A tyrosine, set in a helix among both nonpolar and charged side chains, marks the site studied here on a membrane protein from Salmonella enterica I. The binder is a nanobody of 121 residues, numbered sequentially rather than by an antibody scheme. All structures and binding outcomes described here come from computation, not experiment.

Target sequence (possibly one domain of the protein): MRLIFQVMTFLNFGVSGNQRDKLRAGIYLLGVEDATEKKLWCGYDLFKTLTLNEIVYVSLKNKTNEELNSRAAELIINKLIEYPCNI

Starting nanobody, the first lead: EVQLVESGGGTVQPGGSLRLSCEVSGTSVSSAAVGWDRQAPGKQRELVATIYINGLLNYADSVKGRFAISRDKDKNTVYLEMNNLKPEDTAVYYCDVARFQGDGFGYSHSWGQGTQVTVSS

This is the structural model for those sequences.
């Protein structure tokens, strides 16, 4: 069986009163960022971790029900690619 | 406890201007991500503008060049200057404050009650 981590789950873990859930969301986000930075987008030299995570969370907070059921990594990457590699 | 009080809404004609204010207590506007969302009747809530903790600004495409967000640390207030208003800007505008944990792995956020902006001719 394959499990996908939905946007709704990612956001719910991020606001959870439970620190373990917040850690899970944070590690998921870091994994997506680490796997794609310098390949699809560039931002580690431009932004501190907190700012980058603010950008991602703020971009996801007003998604439609359809988007909330999407893969979190897809929507995260869609925001991150707004910060391209080079110039 | 974070509390937010919006003000400055009203009715204006197309092309008019308004300035929204959001007084924040319980946290500093310079140590949180602050911004404005809006919701028109029958529409989904949408992001209008954000100031991130480091001062970076972000605007929805539909308001770029017309709206300007700012914050005043001394008054602990967030502003939205709205110029060249259009009927499609009609909505309830909500102030939003998001506080992040130092490691960036979690957040909480608060909204105000909203202030009505109506653009009609």
């Amino acid at each position: 069986m394959r499990l996908i981590f939905q946007v709704m789950t990612f956001l719910n873990f991020g606001v959870s009163g439970n620190q373990r859930d917040k850690l899970r969301a944070g590690i998921y986000l870091l994994g997506v960022e680490d796997a794609t930075e310098k390949k699809l987008w560039c931002g580690y030299d431009l932004f501190k971790t907190l700012t980058l995570n603010e950008i991602v969370y703020v971009s996801l907070k007003n998604k439609t029900n359809e988007e909330l059921n999407s893969r979190a990594a897809e929507l995260i990457i869609n925001k991150l690619i707004e910060y391209p590699c080079n110039i | 406890e974070v509390q937010l009080v919006e003000s400055g809404g009203g009715t204006v004609q197309p092309g008019g201007s308004l300035r929204l204010s959001c007084e924040v207590s319980g946290t500093s506007v310079s140590s949180a991500a602050v911004g404005w969302d809006r919701q028109a009747p029958g529409k989904q809530r949408e992001l209008v503008a954000t100031i991130y903790i480091n001062g970076l600004l972000n605007y929805a495409d539909s308001v770029k060049g017309r709206f300007a967000i700012s914050r005043d640390k001394d008054k602990n207030t967030v502003y939205l200057e709205m110029n060249n208003l259009k009927p499609e800007d009609t909505a309830v505008y909500y102030c939003d404050v998001a506080r992040f944990q130092g490691d960036g792995f979690g957040y909480s956020h608060s909204w105000g009650q909203g202030t009505q902006v109506t653009v009609s001719s």

Every edit is to the binder, and each mutant is built on and compared with the current lead.

## Mutant 1: Leu56Val

Leu56, in CDR2, rests against target Phe47. Shortening it to valine is predicted to be very harmful. No reliable binding pose emerges, perhaps because a short side chain that branches near the backbone cannot reach the ring properly.

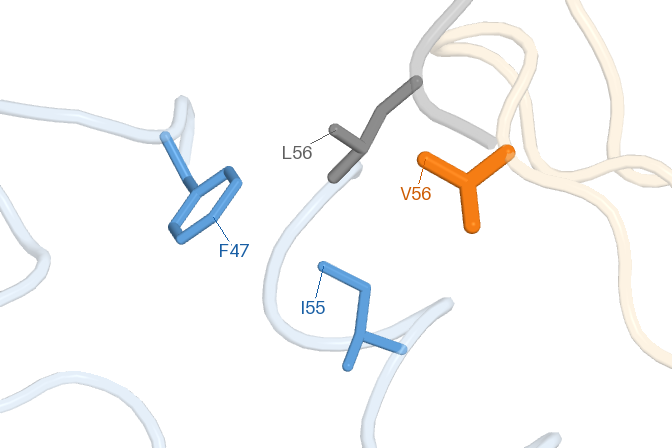
Leu56Val with target Phe47 and Ile55, showing the old side chain in gray, the new one in orange and target residues in blue. Each close-up shows one of several predicted models, with close polar atoms joined by dashes; the text counts only contacts that most of the models share.

## Mutant 2: Phe100His and Phe105Gln

In CDR3, Phe100 lies against target Leu50, Asn53, Glu54 and Tyr57, while Phe105 meets target Leu23 and Gly26. Making both polar is predicted to be severely harmful. The model finds no convincing placement, plausibly because too much nonpolar surface is lost, though neither edit can be singled out.

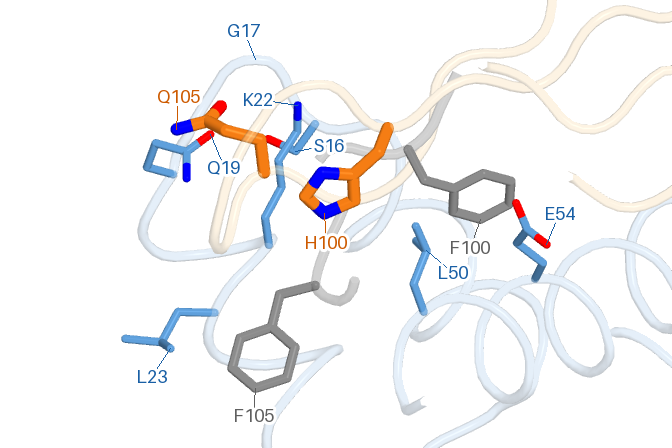
Phe100His and Phe105Gln, laid onto the earlier design's pose, with target residues including Lys22, Leu23, Leu50 and Glu54.

## Mutant 3: Tyr52Phe

Tyr52 of CDR2 covers target Glu54, Ile55 and Val58. Removing its hydroxyl is predicted to be very helpful, and this mutant becomes the current lead. The ring keeps the same neighbors, so the gain may come from no longer burying an unpaired polar group. Binder Ala98 also reaches target Tyr57, and binder Phe105 shifts from target Leu23 and Gly26 toward Phe10 and Gly14.

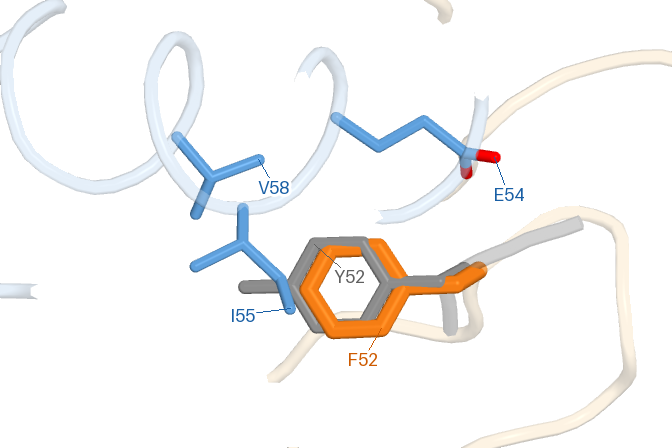
Tyr52Phe with target Glu54, Ile55 and Val58.

## Mutant 4: Gly104Thr

Gly104 in CDR3 forms a backbone hydrogen bond to target Asn53. Threonine here is predicted to be harmless but no better, so the current lead stays. The bond survives and the side chain leans on target Lys22 and Leu23, which suggests there is room for it but little to gain.

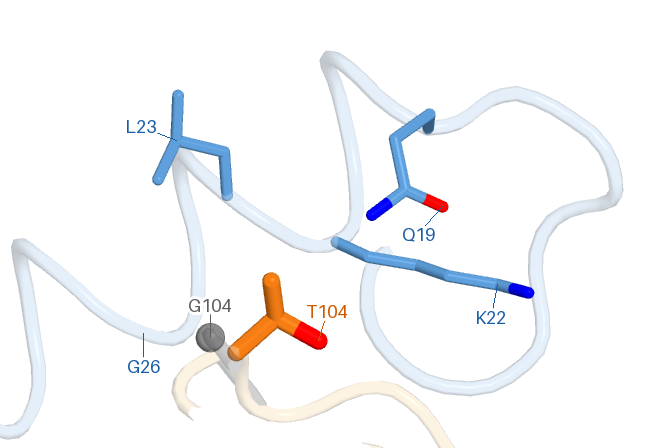
Gly104Thr with target Gln19, Lys22, Leu23 and Gly26.

## Mutant 5: Gln101Asp

Gln101, also in CDR3, hydrogen-bonds to target Gln19 and Lys22. The change to aspartate is predicted to be strongly harmful. Asp101 forms a salt bridge with target Lys22, but the Gln19 bond goes, as does the backbone bond from binder Phe105 to Lys22. The shorter side chain may pull the loop out of place, although the contacts do not fully explain so large a loss.

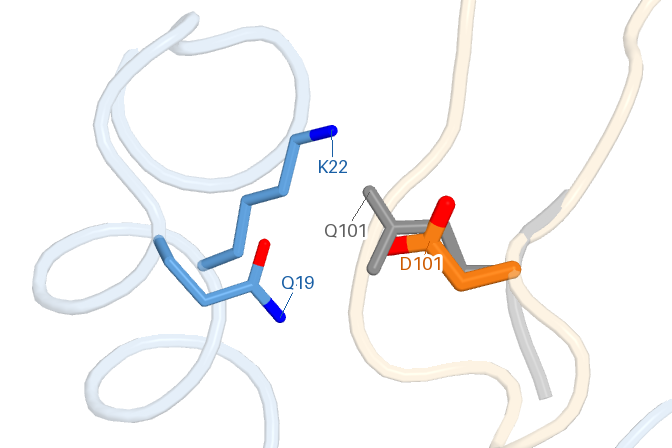
Gln101Asp with target Gln19 and Lys22.

## Mutant 6: Asp96Ala and Asp103Met

Of these CDR3 aspartates, Asp96 forms a salt bridge with target Lys61, and Asp103 only grazes target Gln19 and Leu23. Together the edits are predicted to be very harmful. No dependable pose remains. Losing the salt bridge is the likelier cause, but the methionine may contribute.

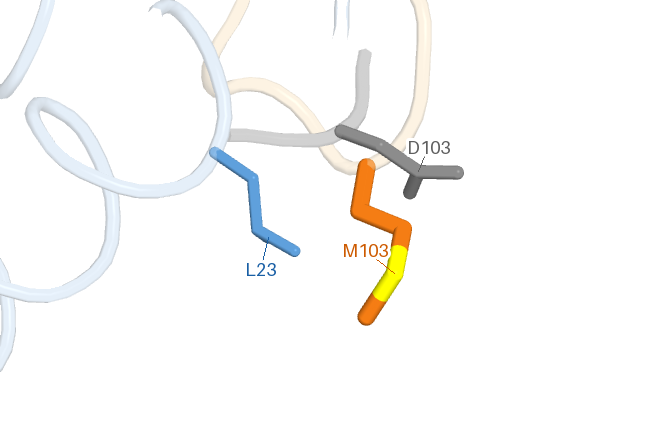
Asp103Met with target Leu23.

## Mutant 7: Tyr107Thr

Tyr107 in CDR3 lies across target Leu11, Gly14, Val15 and Tyr57, and hydrogen-bonds to the backbone at Leu11 and Gly14. Threonine is predicted to be severely harmful. The binder has no well-defined placement, probably because a small side chain cannot span the surface the ring covers.

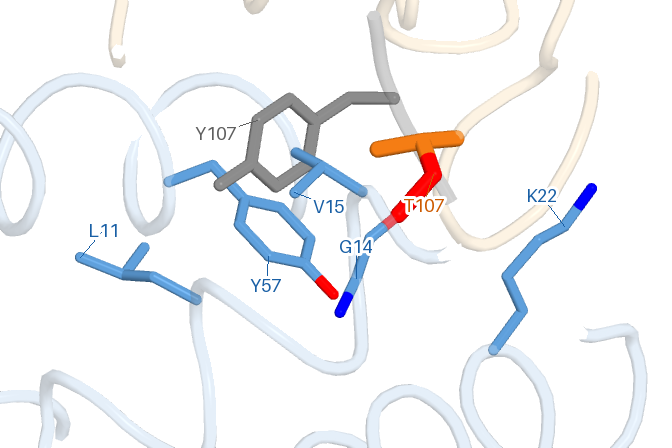
Tyr107Thr with target Leu11, Gly14, Val15, Lys22 and Tyr57.

## Mutant 8: Asn58Glu and Gly104Thr

Asn58 in CDR2 scarcely meets target Val58, and Gly104 has its backbone bond to target Asn53. The pair is predicted to be helpful, and both edits enter the current lead. Glu58 forms a salt bridge with target Lys79, despite the like charge of target Glu82 nearby. Thr104 again rests on target Lys22 and Leu23, while binder Gln101 lets go of Lys22. Since Thr104 alone was neutral, the glutamate probably supplies the gain.

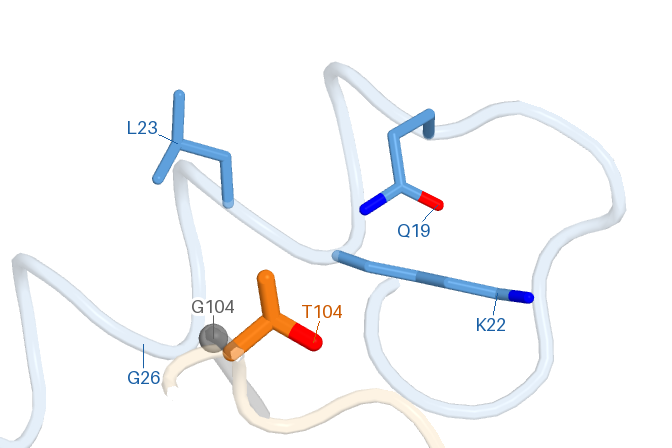
Gly104Thr with target Gln19, Lys22, Leu23 and Gly26.

## Mutant 9: Phe52Leu and Asn54Ile

Phe52 sits on target Glu54, Ile55 and Val58, and Asn54 of CDR2 brushes target Phe47 and Thr51. This combination is predicted to be harmful. Ile54 presses more closely on both its neighbors, but Leu52 no longer reaches target Val58. Losing the broad ring may outweigh the added packing, though the effects are not separated.

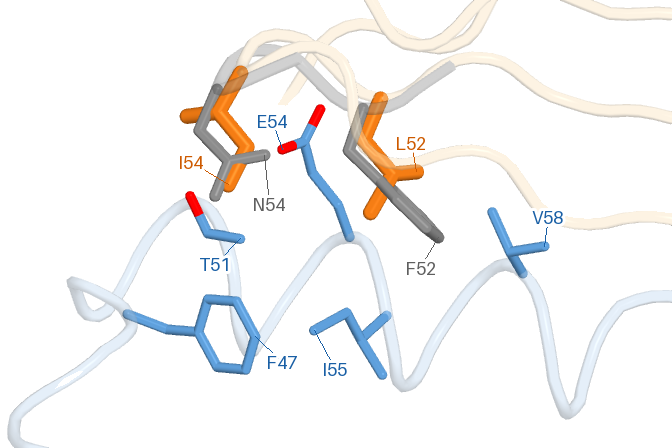
Phe52Leu and Asn54Ile with target Phe47, Thr51, Glu54, Ile55 and Val58.

## Mutant 10: Ala98Ile and Gly102Tyr

In CDR3, Ala98 touches target Tyr57, and Gly102 is only just in contact with target Leu50. Enlarging both is predicted to be very harmful. Ile98 extends to target Lys61 and Tyr102 settles on Leu50, so the contacts do not explain the loss. Crowding near the lysine or strain from replacing a loop glycine is possible.

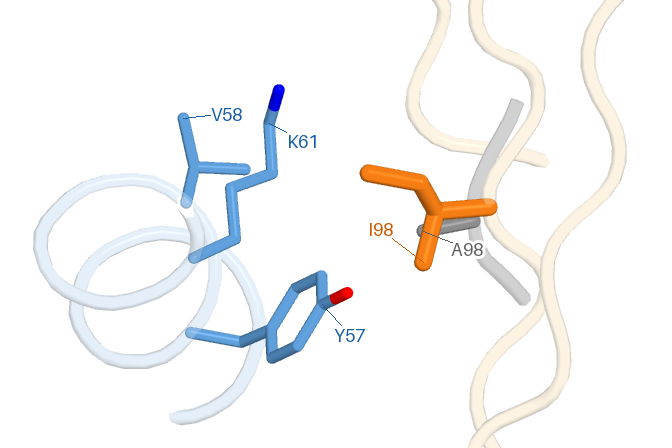
Ala98Ile with target Tyr57, Val58 and Lys61.

## Mutant 11: Phe105Gln

Phe105 now nestles among target Phe10, Ala25, Leu29, Asn53 and Tyr57, with a backbone bond to Lys22. On its own, glutamine is predicted to be strongly harmful. It merely skims target Gln19 and Lys22, leaving the largely nonpolar pocket that seems to need a hydrophobic ring. This edit may also account for much of the loss in mutant 2.

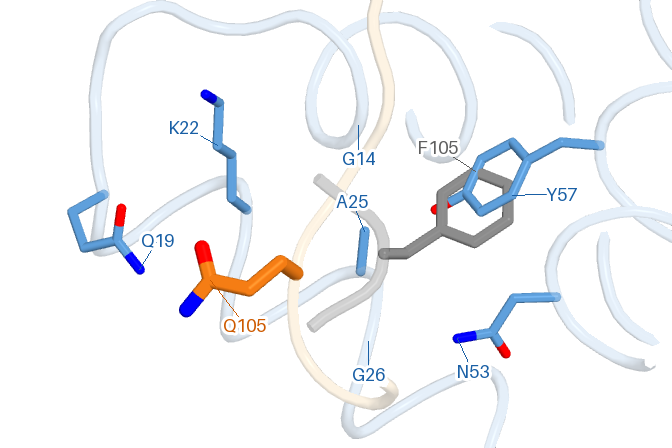
Phe105Gln with target residues including Lys22, Ala25, Asn53 and Tyr57.

## Mutant 12: Thr104Pro and His109Arg

Thr104 contacts target Lys22, Leu23 and Asn53, while His109 in CDR3 touches and hydrogen-bonds to target Tyr57. The double edit is predicted to be harmful. Proline, which has no backbone NH, keeps the packing but loses the bond to target Asn53. Arg109 retains the Tyr57 bond but brings positive charge close to target Lys61. Either effect could be responsible.

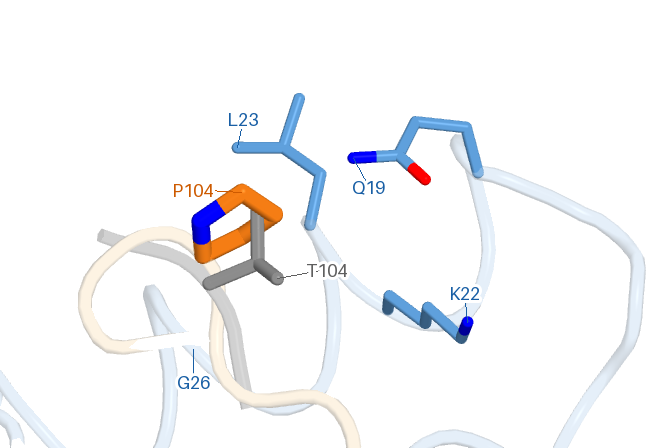
Thr104Pro with target Gln19, Lys22, Leu23 and Gly26.

## Mutant 13: Ala33Tyr

Ala33 in CDR1 touches target Glu54 and bonds to it through the backbone. A tyrosine here is predicted to be very harmful. It reaches target Glu54, Tyr57, Val58 and Lys61, but the backbone bond disappears, and binder Leu47 and Thr50 come away from target Val58. The ring probably acts as a wedge between the two surfaces.

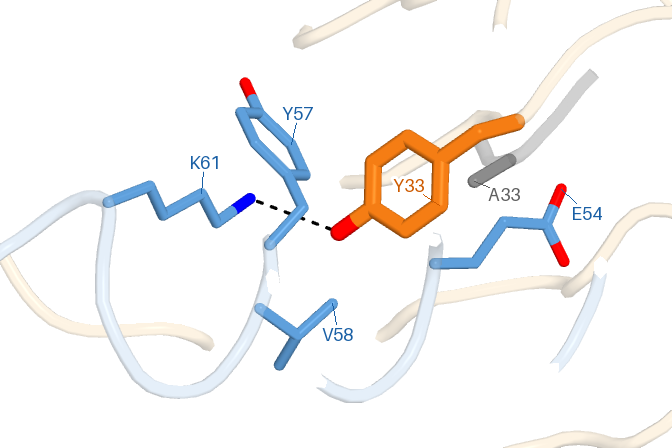
Ala33Tyr with target Glu54, Tyr57, Val58 and Lys61.

## Mutant 14: Asn54Thr and Tyr107Gly

Asn54 lies at the fringe of target Phe47 and Thr51, and Tyr107 spans target Leu11, Gly14, Val15 and Tyr57. These edits are predicted to be severely harmful. Thr54 just grazes target Thr51, and Gly107 keeps only faint contact with Gly14 and Val15. Given mutant 7, the missing tyrosine is the likely main cause.

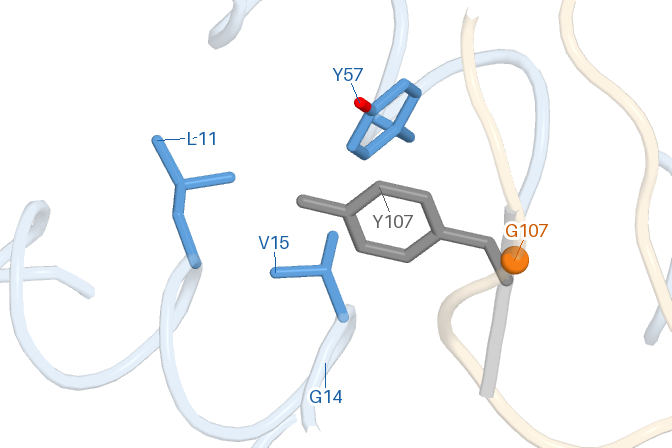
Tyr107Gly with target Leu11, Gly14, Val15 and Tyr57.

## Mutant 15: Ile53Asn

Ile53 in CDR2 rests on target Leu50 and Glu54, with a backbone bond to the latter. Asparagine is predicted to be helpful and joins the current lead. It preserves those contacts and adds hydrogen bonds to target Thr51 and Glu54. The amide apparently satisfies polar groups that isoleucine could not pair with.

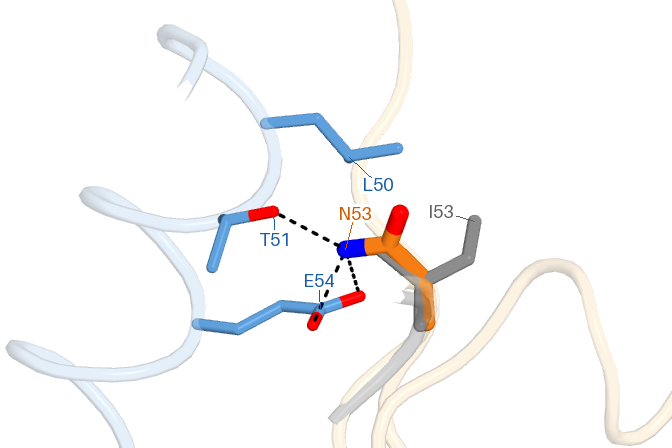
Ile53Asn with target Leu50, Thr51 and Glu54.

## Mutant 16: Asn54Asp and Asp96Gln

Asn54 now leans on target Thr51, and Asp96 binds both target Tyr57 and Lys61. Exchanging the amide and the acid is predicted to be very harmful. Asp54 gains a hydrogen bond to Thr51, but Gln96 holds no lasting contact with the target. As in mutant 6, the lost salt bridge is the leading suspect, although it is again not tested alone.

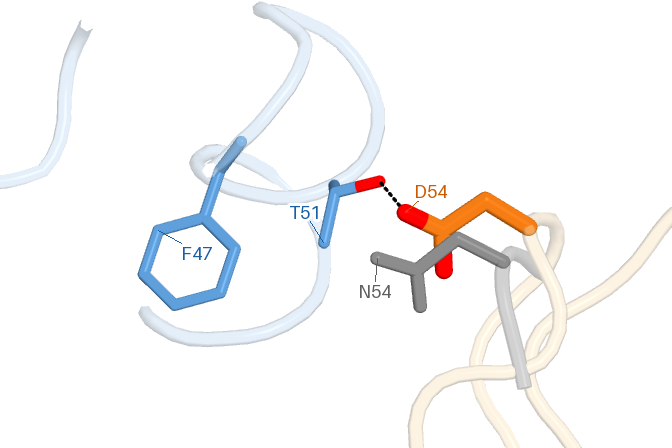
Asn54Asp with target Phe47 and Thr51.

## Mutant 17: Phe100Tyr and Tyr107Val

Phe100 lies on target Asn53, Glu54 and Tyr57. Tyr107 covers target Gly14, Val15 and Tyr57 and bonds to the Leu11 backbone. The mutant's edits are predicted to be strongly harmful. Tyr100 adds contact with target Leu50 and a bond to the Asn53 backbone, while Val107 keeps its neighbors but loses the Leu11 bond. Earlier results point to position 107, though burying a hydroxyl at 100 could also be costly.

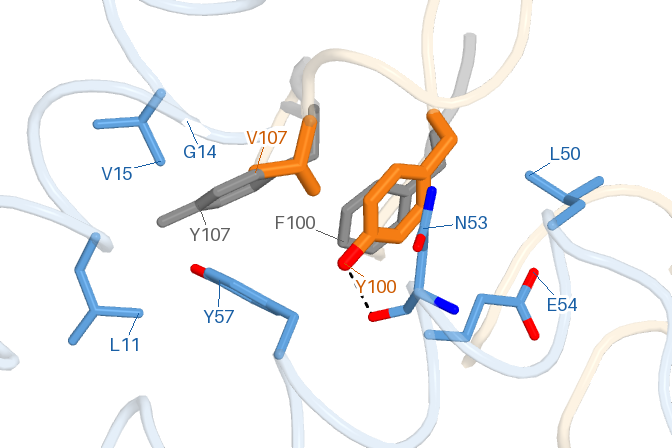
Phe100Tyr and Tyr107Val with target residues including Leu11, Val15, Asn53 and Tyr57.

## Mutant 18: Asn53Ile and Asn54Leu

Binder Asn53 hydrogen-bonds to target Thr51 and Glu54, and binder Asn54 touches Thr51. Making both hydrophobic is predicted to be very harmful. Ile53 gives up the side-chain bonds, and Leu54 turns toward target Lys48. The loss exceeds the gain in mutant 15, suggesting that the leucine adds a cost of its own.

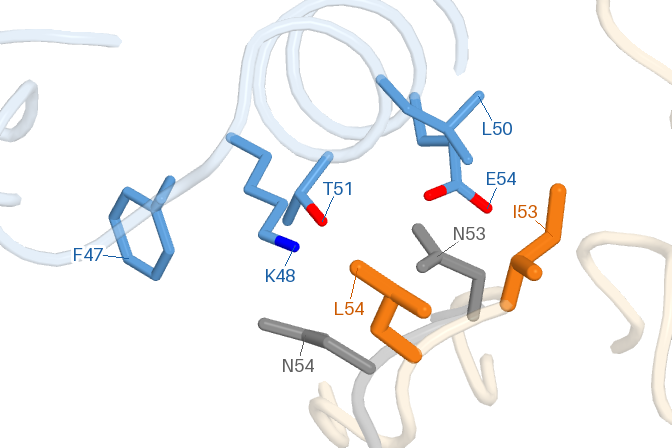
Asn53Ile and Asn54Leu with target Phe47, Lys48, Leu50, Thr51 and Glu54.

## Mutant 19: Leu56Gln and Phe105Trp

Leu56 touches target Phe47, and Phe105 fills the pocket lined by target Phe10, Ala25, Leu29, Asn53, Val56 and Tyr57. The pair is predicted to be harmless, with no real gain, and is not carried forward. Gln56 still reaches Phe47 and hydrogen-bonds to target Tyr83. Trp105 occupies the same pocket, bonding to the target backbone at Phe10 instead of Lys22. Each seems to preserve the essential contact, though opposing effects could cancel.

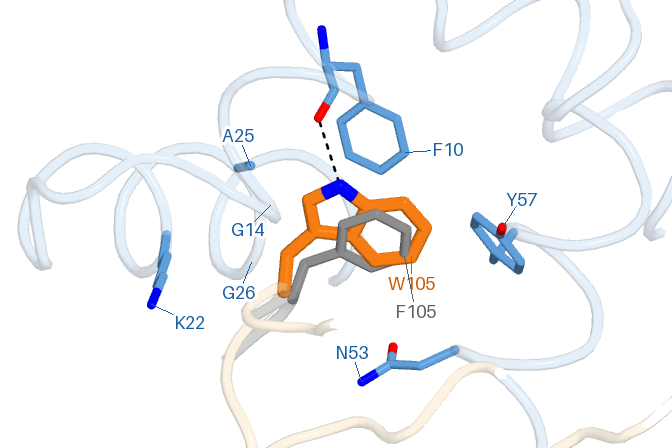
Phe105Trp with target residues including Phe10, Gly14, Ala25, Asn53 and Tyr57.

## What the target asks of a binder

The best design is mutant 15, which carries Tyr52Phe, Ile53Asn, Asn58Glu and Gly104Thr. It has a confidently modelled interface and is predicted to bind far better than the starting nanobody.

Final sequence: EVQLVESGGGTVQPGGSLRLSCEVSGTSVSSAAVGWDRQAPGKQRELVATIFNNGLLEYADSVKGRFAISRDKDKNTVYLEMNNLKPEDTAVYYCDVARFQGDTFGYSHSWGQGTQVTVSS

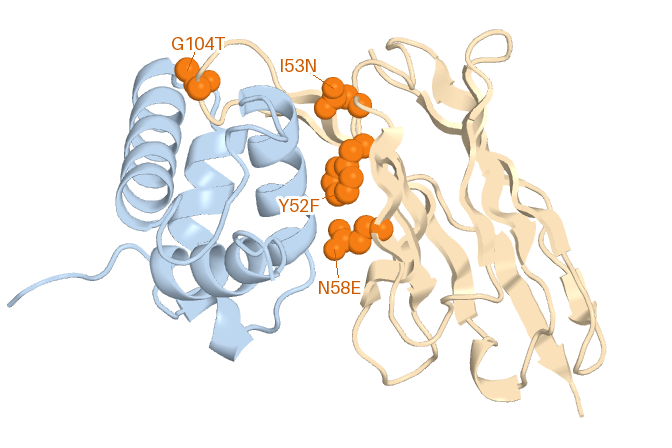
The final complex, with the target in pale blue, the binder in pale orange and side chains that differ from the start as orange spheres.

The predictions favor aromatic CDR3 residues around target Tyr57. Binder position 105 needs phenylalanine, or possibly tryptophan, for the pocket by target Phe10 and Leu29. Position 107 prefers a tyrosine that reaches the target Leu11 backbone, and Phe100 is best retained, although it was never changed alone.

In CDR2, they favor phenylalanine at 52 over target Ile55 and Val58, asparagine at 53 to bond with target Thr51 and Glu54, and a side chain at 56 long enough to meet target Phe47. Acidic residues suit the target's lysines where the geometry fits: binder Asp37 and Asp96 at Lys61, and binder Glu58 at Lys79.

The predictions disfavor bulk at binder position 33, aspartate at 101, glutamine at 105 and small side chains at 107. Evidence from paired edits also cautions against enlarging 98 and 102, neutralizing 96, placing proline at 104 or bringing positive charge near target Lys61. On this surface, new contacts often fail to improve predicted binding, especially when they displace existing ones.